The target is a beta-lactamase, with this sequence: MKKNKFRKGNEIMSKLCKANVYKACRNVSISYENGFGVKQDYFKAKELYEKACKGNDYVACFNLGIIYKYGQGIKQDYQKTNEFYKKACDGGHNTACFYYNAQEVK

The starting nanobody, numbered sequentially along its chain, is: QVQLQESGGGLVQPGGSLRLSCAASGTDSNTEINGWYRQAPGKERELVASILEGYEPDYAESVEGRFTISRDNVKNTLYLQMNSLKPEDTAMYYCRDANTHSWGQGTQVTVSS

Structure prediction before any mutation:
């Protein structure tokens, strides 16, 4: 009952994501990453962020980079982190630019 | 880079009210502050309320009917109206922006019993 409103929102946004409304893919991903109306699931969040990022949702690209940085539900991969931070930055996500430019020591 | 700052916490009696605010500075155009969390001593941080564009707001069962989350998109400010406060609501309260993975520093709410 208490999660019904985000459950309904996630149902609507999932249909929109299937129709390539990429902001909807990102919002469902945020819900899975954070447990909003669903059980937290980083792997599902990653899959939906990937679709949104391919559609040039740069928030999704940044958040996908974060998932790879910390290995959340997948193997950590700093090369993919940097790739997705750069894509997000080039698309105007200023926080991603900061993270990309503050590159880790290798 | 986005920085989030909570305010409005304090000491209040059971049954009292507080309104928390969360303001973003150093704006990123992608900022969308979307969650209130709390952490009581010795407990894990828990989601209290969430708001996301295109969704109706949602609440933890323990606060449903007592707390109201809202967002002023012009001021880029997130609010939490807390009514009928209980000692169990005593915690450090944090706001979060999922779009920039930013957390606030927290504001203490203490409900004396």

All structures and binding outcomes described here are computed predictions, not measurements.

## Position 58

What happens when the binder's Asp58, a CDR2 residue resting against the target's Phe6, is mutated to Val? The mutant underperforms the starting design in silico by a wide margin, and no reliable binding pose emerges. A nonpolar side chain might seem to suit Phe6, so that contact does not explain the loss.

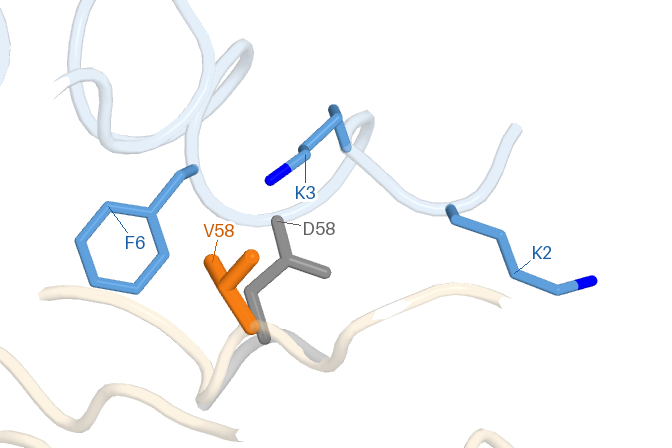
Asp58 to Val, laid onto the starting pose near the target's Lys2, Lys3 and Phe6, with the old side chain gray, the new one orange and target residues blue. In every panel, a dashed line is a polar contact in that particular model; the text follows the consensus of the predictions, so the two can differ.

## Positions 30, 50 and 52

How does the binder fare with Asn30 to Tyr, Ser50 to Asp and Leu52 to Ala? Asn30, in CDR1, touches the target's Val59 and His93; in CDR2, Ser50 meets Phe6 and Phe36, and Leu52 meets Phe6 and Ile30. Predicted binding is far weaker, with no dependable pose. Adding charge and removing bulk beside a hydrophobic patch may be costly, but no single mutation can be blamed.

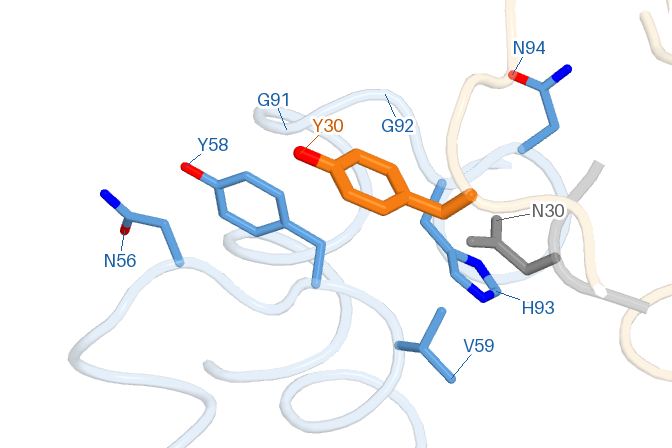
Asn30 to Tyr, near the target's Val59, His93 and Asn94.

## Positions 54 and 101

What about Gly54 to Leu with His101 to Asp? Gly54, in CDR2, grazes the target's Met13, while His101, in CDR3, hydrogen-bonds to Glu33 and lies against Phe62 and Ile66. The calculation strongly disfavors the pair and cannot place the binder confidently. Asp101 could repel the target's Glu33, though losing the flexible glycine may also matter.

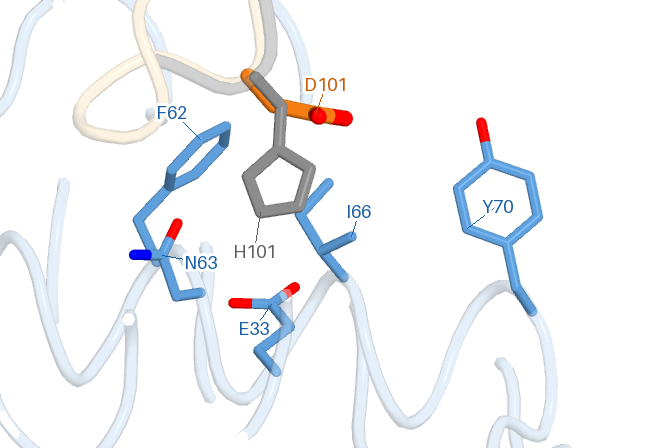
His101 to Asp, near the target's Glu33, Phe62, Asn63 and Ile66.

## Position 98

What does Ala98 to His do in CDR3, where the alanine touches the target's Ile30 and its backbone hydrogen-bonds to Asn63? The predicted effect is about neutral. His98 keeps both contacts and reaches the target's Phe36, but the binder loses the hydrogen bonds from Arg96 to the target's Asn34 and from His101 to its Glu33. Gains and losses may cancel, and the starting design remains the current lead.

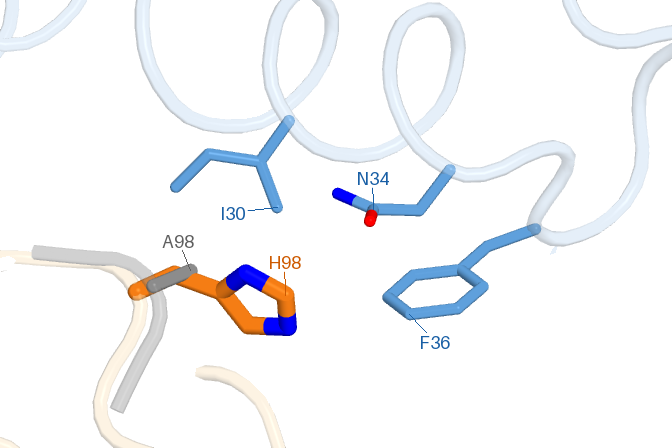
Ala98 to His, near the target's Ile30, Asn34 and Phe36.

## Positions 55 and 57

How do Tyr55 to Asp and Pro57 to Leu affect CDR2? Tyr55 covers the target's Phe6, Gly9, Asn10, Met13 and Asn27 and hydrogen-bonds to Asn10, whereas Pro57 only skims Lys5 and Phe6. This mutant is far inferior by the score and has no trustworthy pose. A small, charged side chain probably suits that broad surface poorly, and removing proline may also loosen the loop.

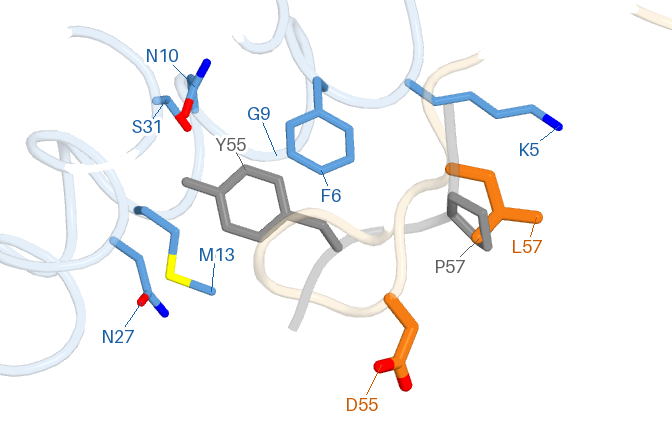
Tyr55 to Asp and Pro57 to Leu, laid onto the starting pose near the target's Phe6, Asn10 and Met13.

## Position 50

What follows from Ser50 to Tyr alone, given that the serine sits against the target's Phe6 and Phe36? Predicted binding is stronger, and the mutant becomes the current lead. Tyr50 keeps both neighbors and adds the target's Ile30, so its ring plausibly fills out this hydrophobic patch. The binder's Glu64 also gains a salt bridge to the target's Lys5, although Arg96 loses its hydrogen bond.

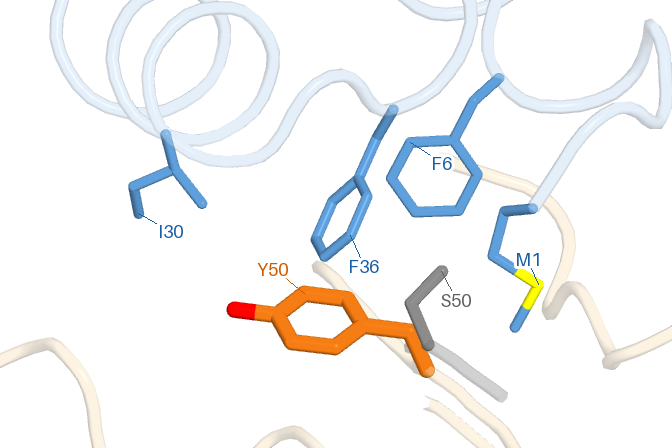
Ser50 to Tyr, near the target's Phe6, Ile30 and Phe36.

## Positions 50, 52 and 59

How do three CDR2 mutations, Tyr50 to Ser, Leu52 to Gln and Tyr59 to His, compare with the current lead? Tyr50 touches the target's Phe6, Ile30 and Phe36, Leu52 touches Phe6 and Asn27, and Tyr59 brushes Met1. The combination underperforms in silico. Gln52 hydrogen-bonds to the target's Ser31 and Asn27 backbone, but Ser50 cannot reach Ile30, and Glu53 loses its backbone bond to Asn27. The new bonds may not repay those losses here.

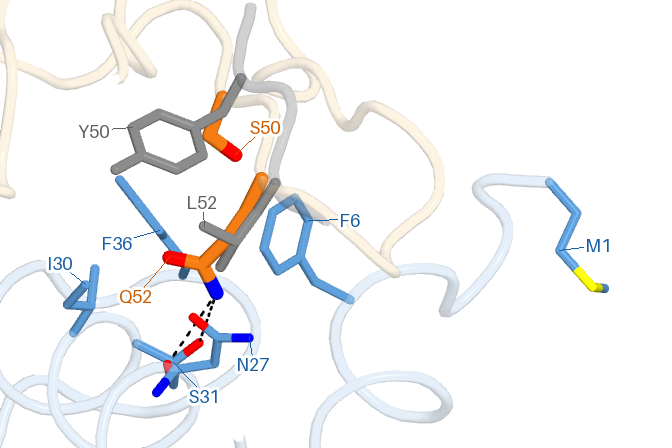
Leu52 to Gln and Tyr50 to Ser, near the target's Asn27, Ile30, Ser31 and Phe36.

## Positions 52 and 55

What if Leu52 to Gln comes with Tyr55 to Ile? Both original residues touch the target's Phe6; Leu52 also meets Asn27, while Tyr55 spans Gly9, Asn10 and Met13. The predicted effect is strongly negative. Gln52 touches only the target's Asn27, without hydrogen bonds, and Ile55 only Gly9 and Met13. Giving up both Phe6 contacts and the Asn10 hydrogen bond with little in return may account for it.

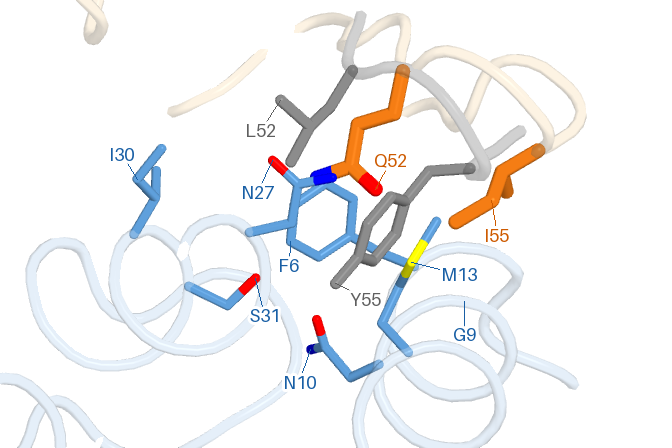
Tyr55 to Ile and Leu52 to Gln, near the target's Phe6, Gly9, Met13 and Asn27.

## Position 96

Does Arg96 to Tyr matter, when this CDR3 arginine has no lasting target contact in the current lead? The two are about level by the score, so the lead stays. Tyr96 just reaches the target's Asn34. The binder's Ala98 and His101 regain hydrogen bonds to the target's Asn63 and Glu33, perhaps offset by Leu47 and Asp58 leaving its Met1.

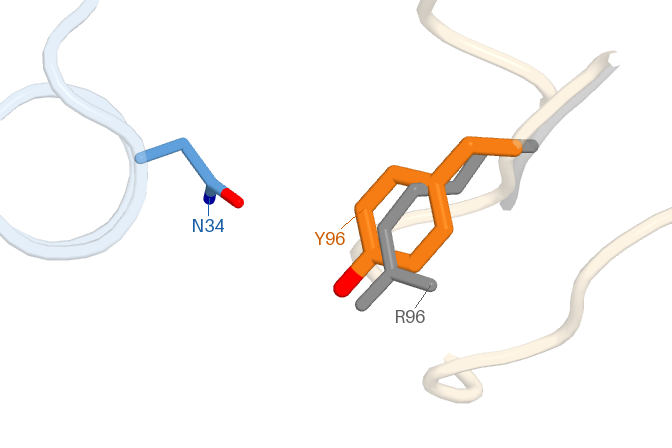
Arg96 to Tyr, beside the target's Asn34.

## Positions 27 and 99

What comes of Thr27 to Met in CDR1 and Asn99 to Tyr in CDR3? Thr27 grazes the target's Asn94; Asn99 rests on Val59 and bonds through its backbone to His93. Predicted binding is essentially unchanged, and neither is kept. Tyr99 retains those contacts and adds hydrogen bonds to the target's Arg26 and Asn27, while Met27's backbone bonds to Asn94. The richer contacts do not explain the flat result.

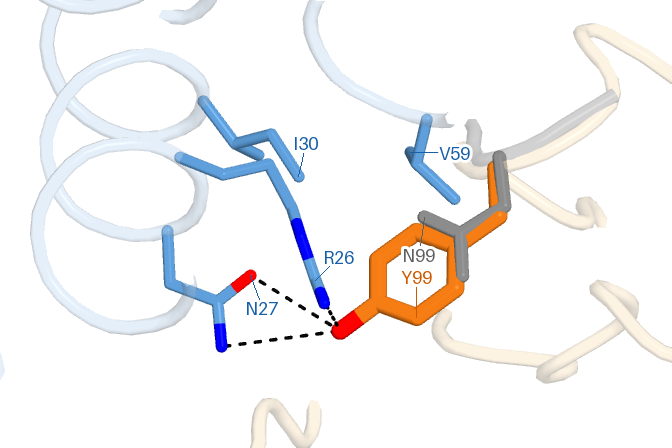
Asn99 to Tyr, near the target's Arg26, Asn27, Ile30 and Val59.

## Position 55

What does Tyr55 to Trp change, where the tyrosine covers the target's Phe6, Gly9, Asn10 and Met13? The mutant is heavily disfavored by the calculation. Trp55 reaches the target's Ser31 and bonds to the Gly9 backbone, but loses Phe6 and the hydrogen bond to Asn10. The larger ring may displace CDR2, since the binder's Leu52 and Glu53 both lose contacts with the target's Asn27.

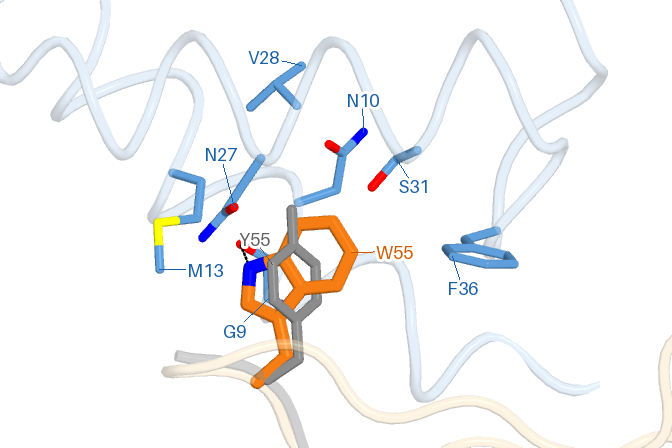
Tyr55 to Trp, near the target's Gly9, Asn10, Met13 and Ser31.

## Positions 28 and 32

How does CDR1 respond to Asp28 to Glu and Glu32 to His? Asp28 hydrogen-bonds to the side chain and backbone of the target's Thr95, and Glu32 sits at the edge of Lys23 and Arg26. Predicted binding is weaker. Glu28 keeps the Thr95 bonds and adds one to the target's Asn94 backbone, while His32 makes no stable contact. Removing a negative charge near two basic residues could contribute, as could the loss of Glu64's salt bridge to the target's Lys5.

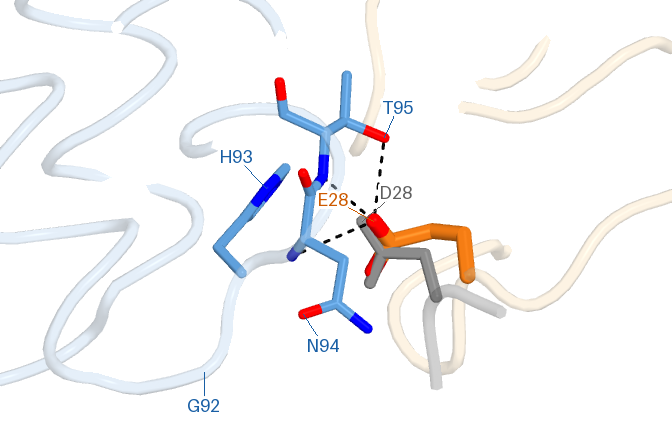
Asp28 to Glu, near the target's His93, Asn94 and Thr95.

## Positions 52, 99 and 100

What results from Leu52 to Phe, Asn99 to Asp and Thr100 to Val? Leu52 touches the target's Phe6 and Asn27; in CDR3, Asn99 meets Val59 and His93, and Thr100 meets Thr95. The mutant falls far below the current lead by the score and finds no convincing pose. Crowding in CDR2 or a charge against the target's Val59 are possible causes that cannot be separated.

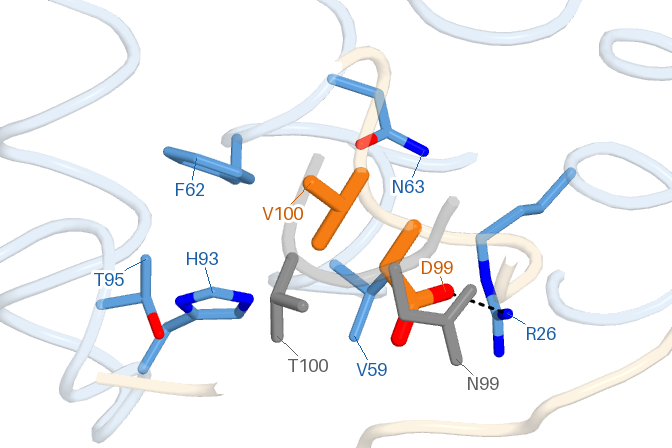
Asn99 to Asp and Thr100 to Val, near the target's Val59, His93 and Thr95.

## Positions 55, 59 and 96

How do Tyr55 to Ile, Tyr59 to His and Arg96 to Tyr behave together? Tyr55 lies across the target's Phe6, Gly9, Asn10 and Met13, Tyr59 skims Met1, and Arg96 has no steady partner. The mutant outperforms the current lead in silico and replaces it. Ile55 packs only against the target's Met13, and His59 and Tyr96 make glancing contacts. As with Tyr96 alone, the binder's Ala98 and His101 regain bonds to the target's Asn63 and Glu33. Better seating of CDR3 may help, but no single mutation earns the credit.

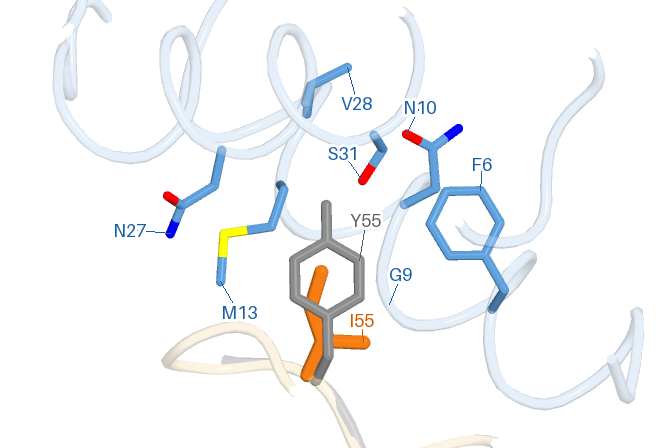
Tyr55 to Ile, near the target's Gly9, Asn10 and Met13.

## Positions 58, 100 and 101

What is the effect of Asp58 to Met, Thr100 to Phe and His101 to Tyr? Asp58 now brushes the target's Met1 and Lys2, Thr100 touches Thr95, and His101 bonds to Glu33 and Asn63 while lying against Phe62 and Ile66. The predicted effect is sharply negative. Met58 reaches the target's Phe6, Phe100 adds His93, and Tyr101 keeps Glu33 but loses Phe62 and the Asn63 bond. The binder's Ala98 and Asn99 lose their backbone hydrogen bonds, suggesting that the larger rings unseat CDR3.

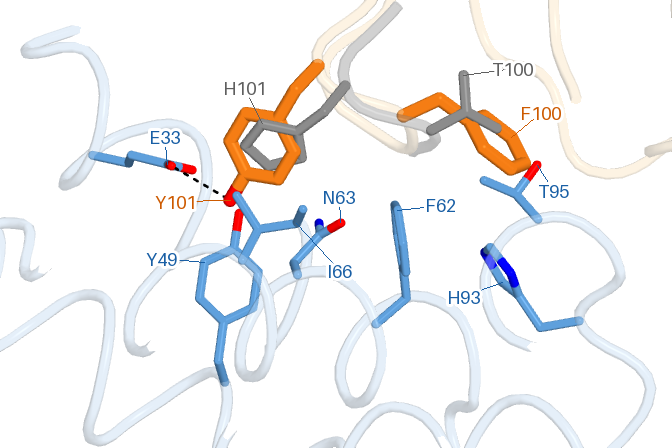
His101 to Tyr and Thr100 to Phe, near the target's Glu33, Phe62, Asn63 and Thr95.

## Position 96 again

What about Tyr96 to Ile, when the tyrosine only grazes the target's Asn34? Predicted binding is much weaker. Ile96 lightly touches the target's Asn34 and Phe36, and the binder's Thr27 and Asp28 lose contacts with its Asn94. Direct contacts hardly explain so large a drop; a beta-branched side chain may disturb the loops in a way that Arg and Tyr do not.

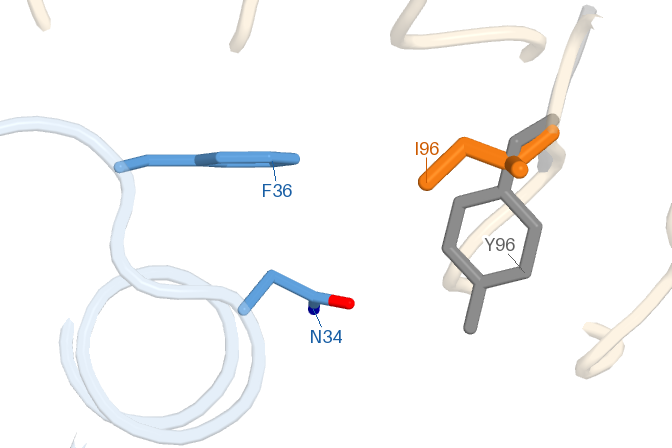
Tyr96 to Ile, near the target's Asn34 and Phe36.

## Position 27

Does Thr27 to Ser make a difference, where the threonine's backbone hydrogen-bonds to the target's Asn94? The calculation shows no clear preference, and Thr27 stays. Ser27 keeps the bond, which needs no particular side chain, though neighboring Asp28 stops packing against Asn94.

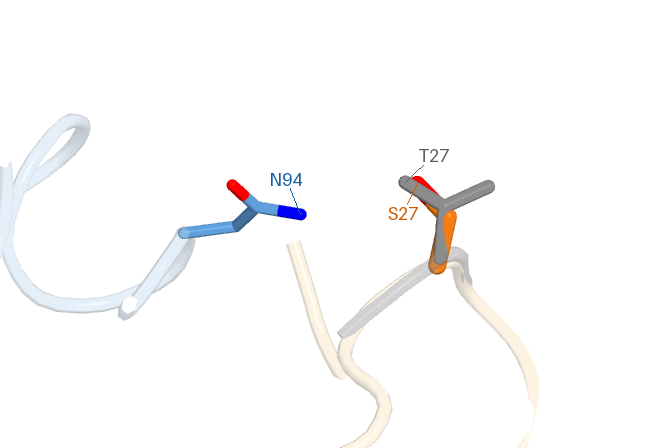
Thr27 to Ser, beside the target's Asn94.

## Positions 50 and 52

How do Tyr50 to Ser and Leu52 to Gln fare in the current lead, where Tyr50 touches the target's Met1 and Phe36 and Leu52 touches Ile30? The pair is favored by the calculation and is carried forward. Ser50 still meets the target's Phe36, while Gln52 packs against Ile30 and Phe36 and hydrogen-bonds to Ser31 and the Asn27 backbone. The binder's Glu56 also gains a bond to the target's Gly9 backbone. The earlier, inferior mutant with this pair differed only in having Tyr55 and Arg96, so the benefit appears to depend on Ile55, Tyr96 or both.

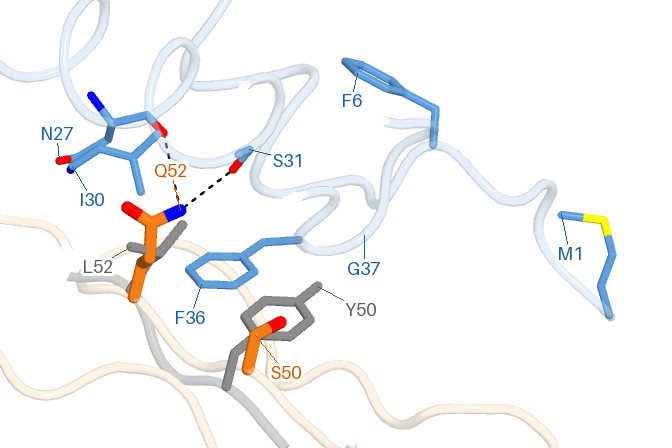
Leu52 to Gln and Tyr50 to Ser, near the target's Asn27, Ile30, Ser31 and Phe36.

## What does this target want from a binder?

The best design overall carries Leu52 to Gln, Tyr55 to Ile, Tyr59 to His and Arg96 to Tyr. It has a confidently modelled interface and far outperforms the starting design in silico: QVQLQESGGGLVQPGGSLRLSCAASGTDSNTEINGWYRQAPGKERELVASIQEGIEPDHAESVEGRFTISRDNVKNTLYLQMNSLKPEDTAMYYCYDANTHSWGQGTQVTVSS

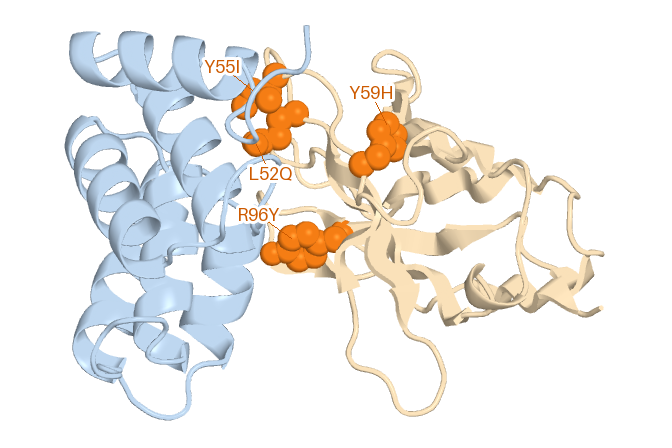
The final complex, with the target pale blue, the binder pale orange and side chains that differ from the start as orange spheres.

In CDR2, the predictions favor Gln52, which can both pack against the target's Ile30 and Phe36 and hydrogen-bond to Ser31 and Asn27. It is favored alongside small Ser50, nonpolar Ile55 against the target's Gly9, Asn10 and Met13, His59 and Tyr96. These are best treated as a set, since several are disfavored in other combinations. Acidic Glu53 pairs with the target's Lys23.

In CDR3, the favored designs keep His101, which bonds to the target's Glu33 and Asn63 beside Phe62 and Ile66, and the backbone bonds from Ala98 and Asn99 to the target's Asn63 and His93. In CDR1, Asp28 bonds to the target's Asn94 and Thr95, and Asn30 rests on Val59 and His93. Binder positions 27, 98 and 99 tolerate some variation without predicted gain.

The predictions argue against Val58, Trp55 and Ile96, each very costly alone. With less certainty, because they appear only in combinations, they also disfavor Asp at binder positions 50, 55, 99 and 101 and larger rings at 100 and 101. Extra contacts alone are no guide to stronger predicted binding.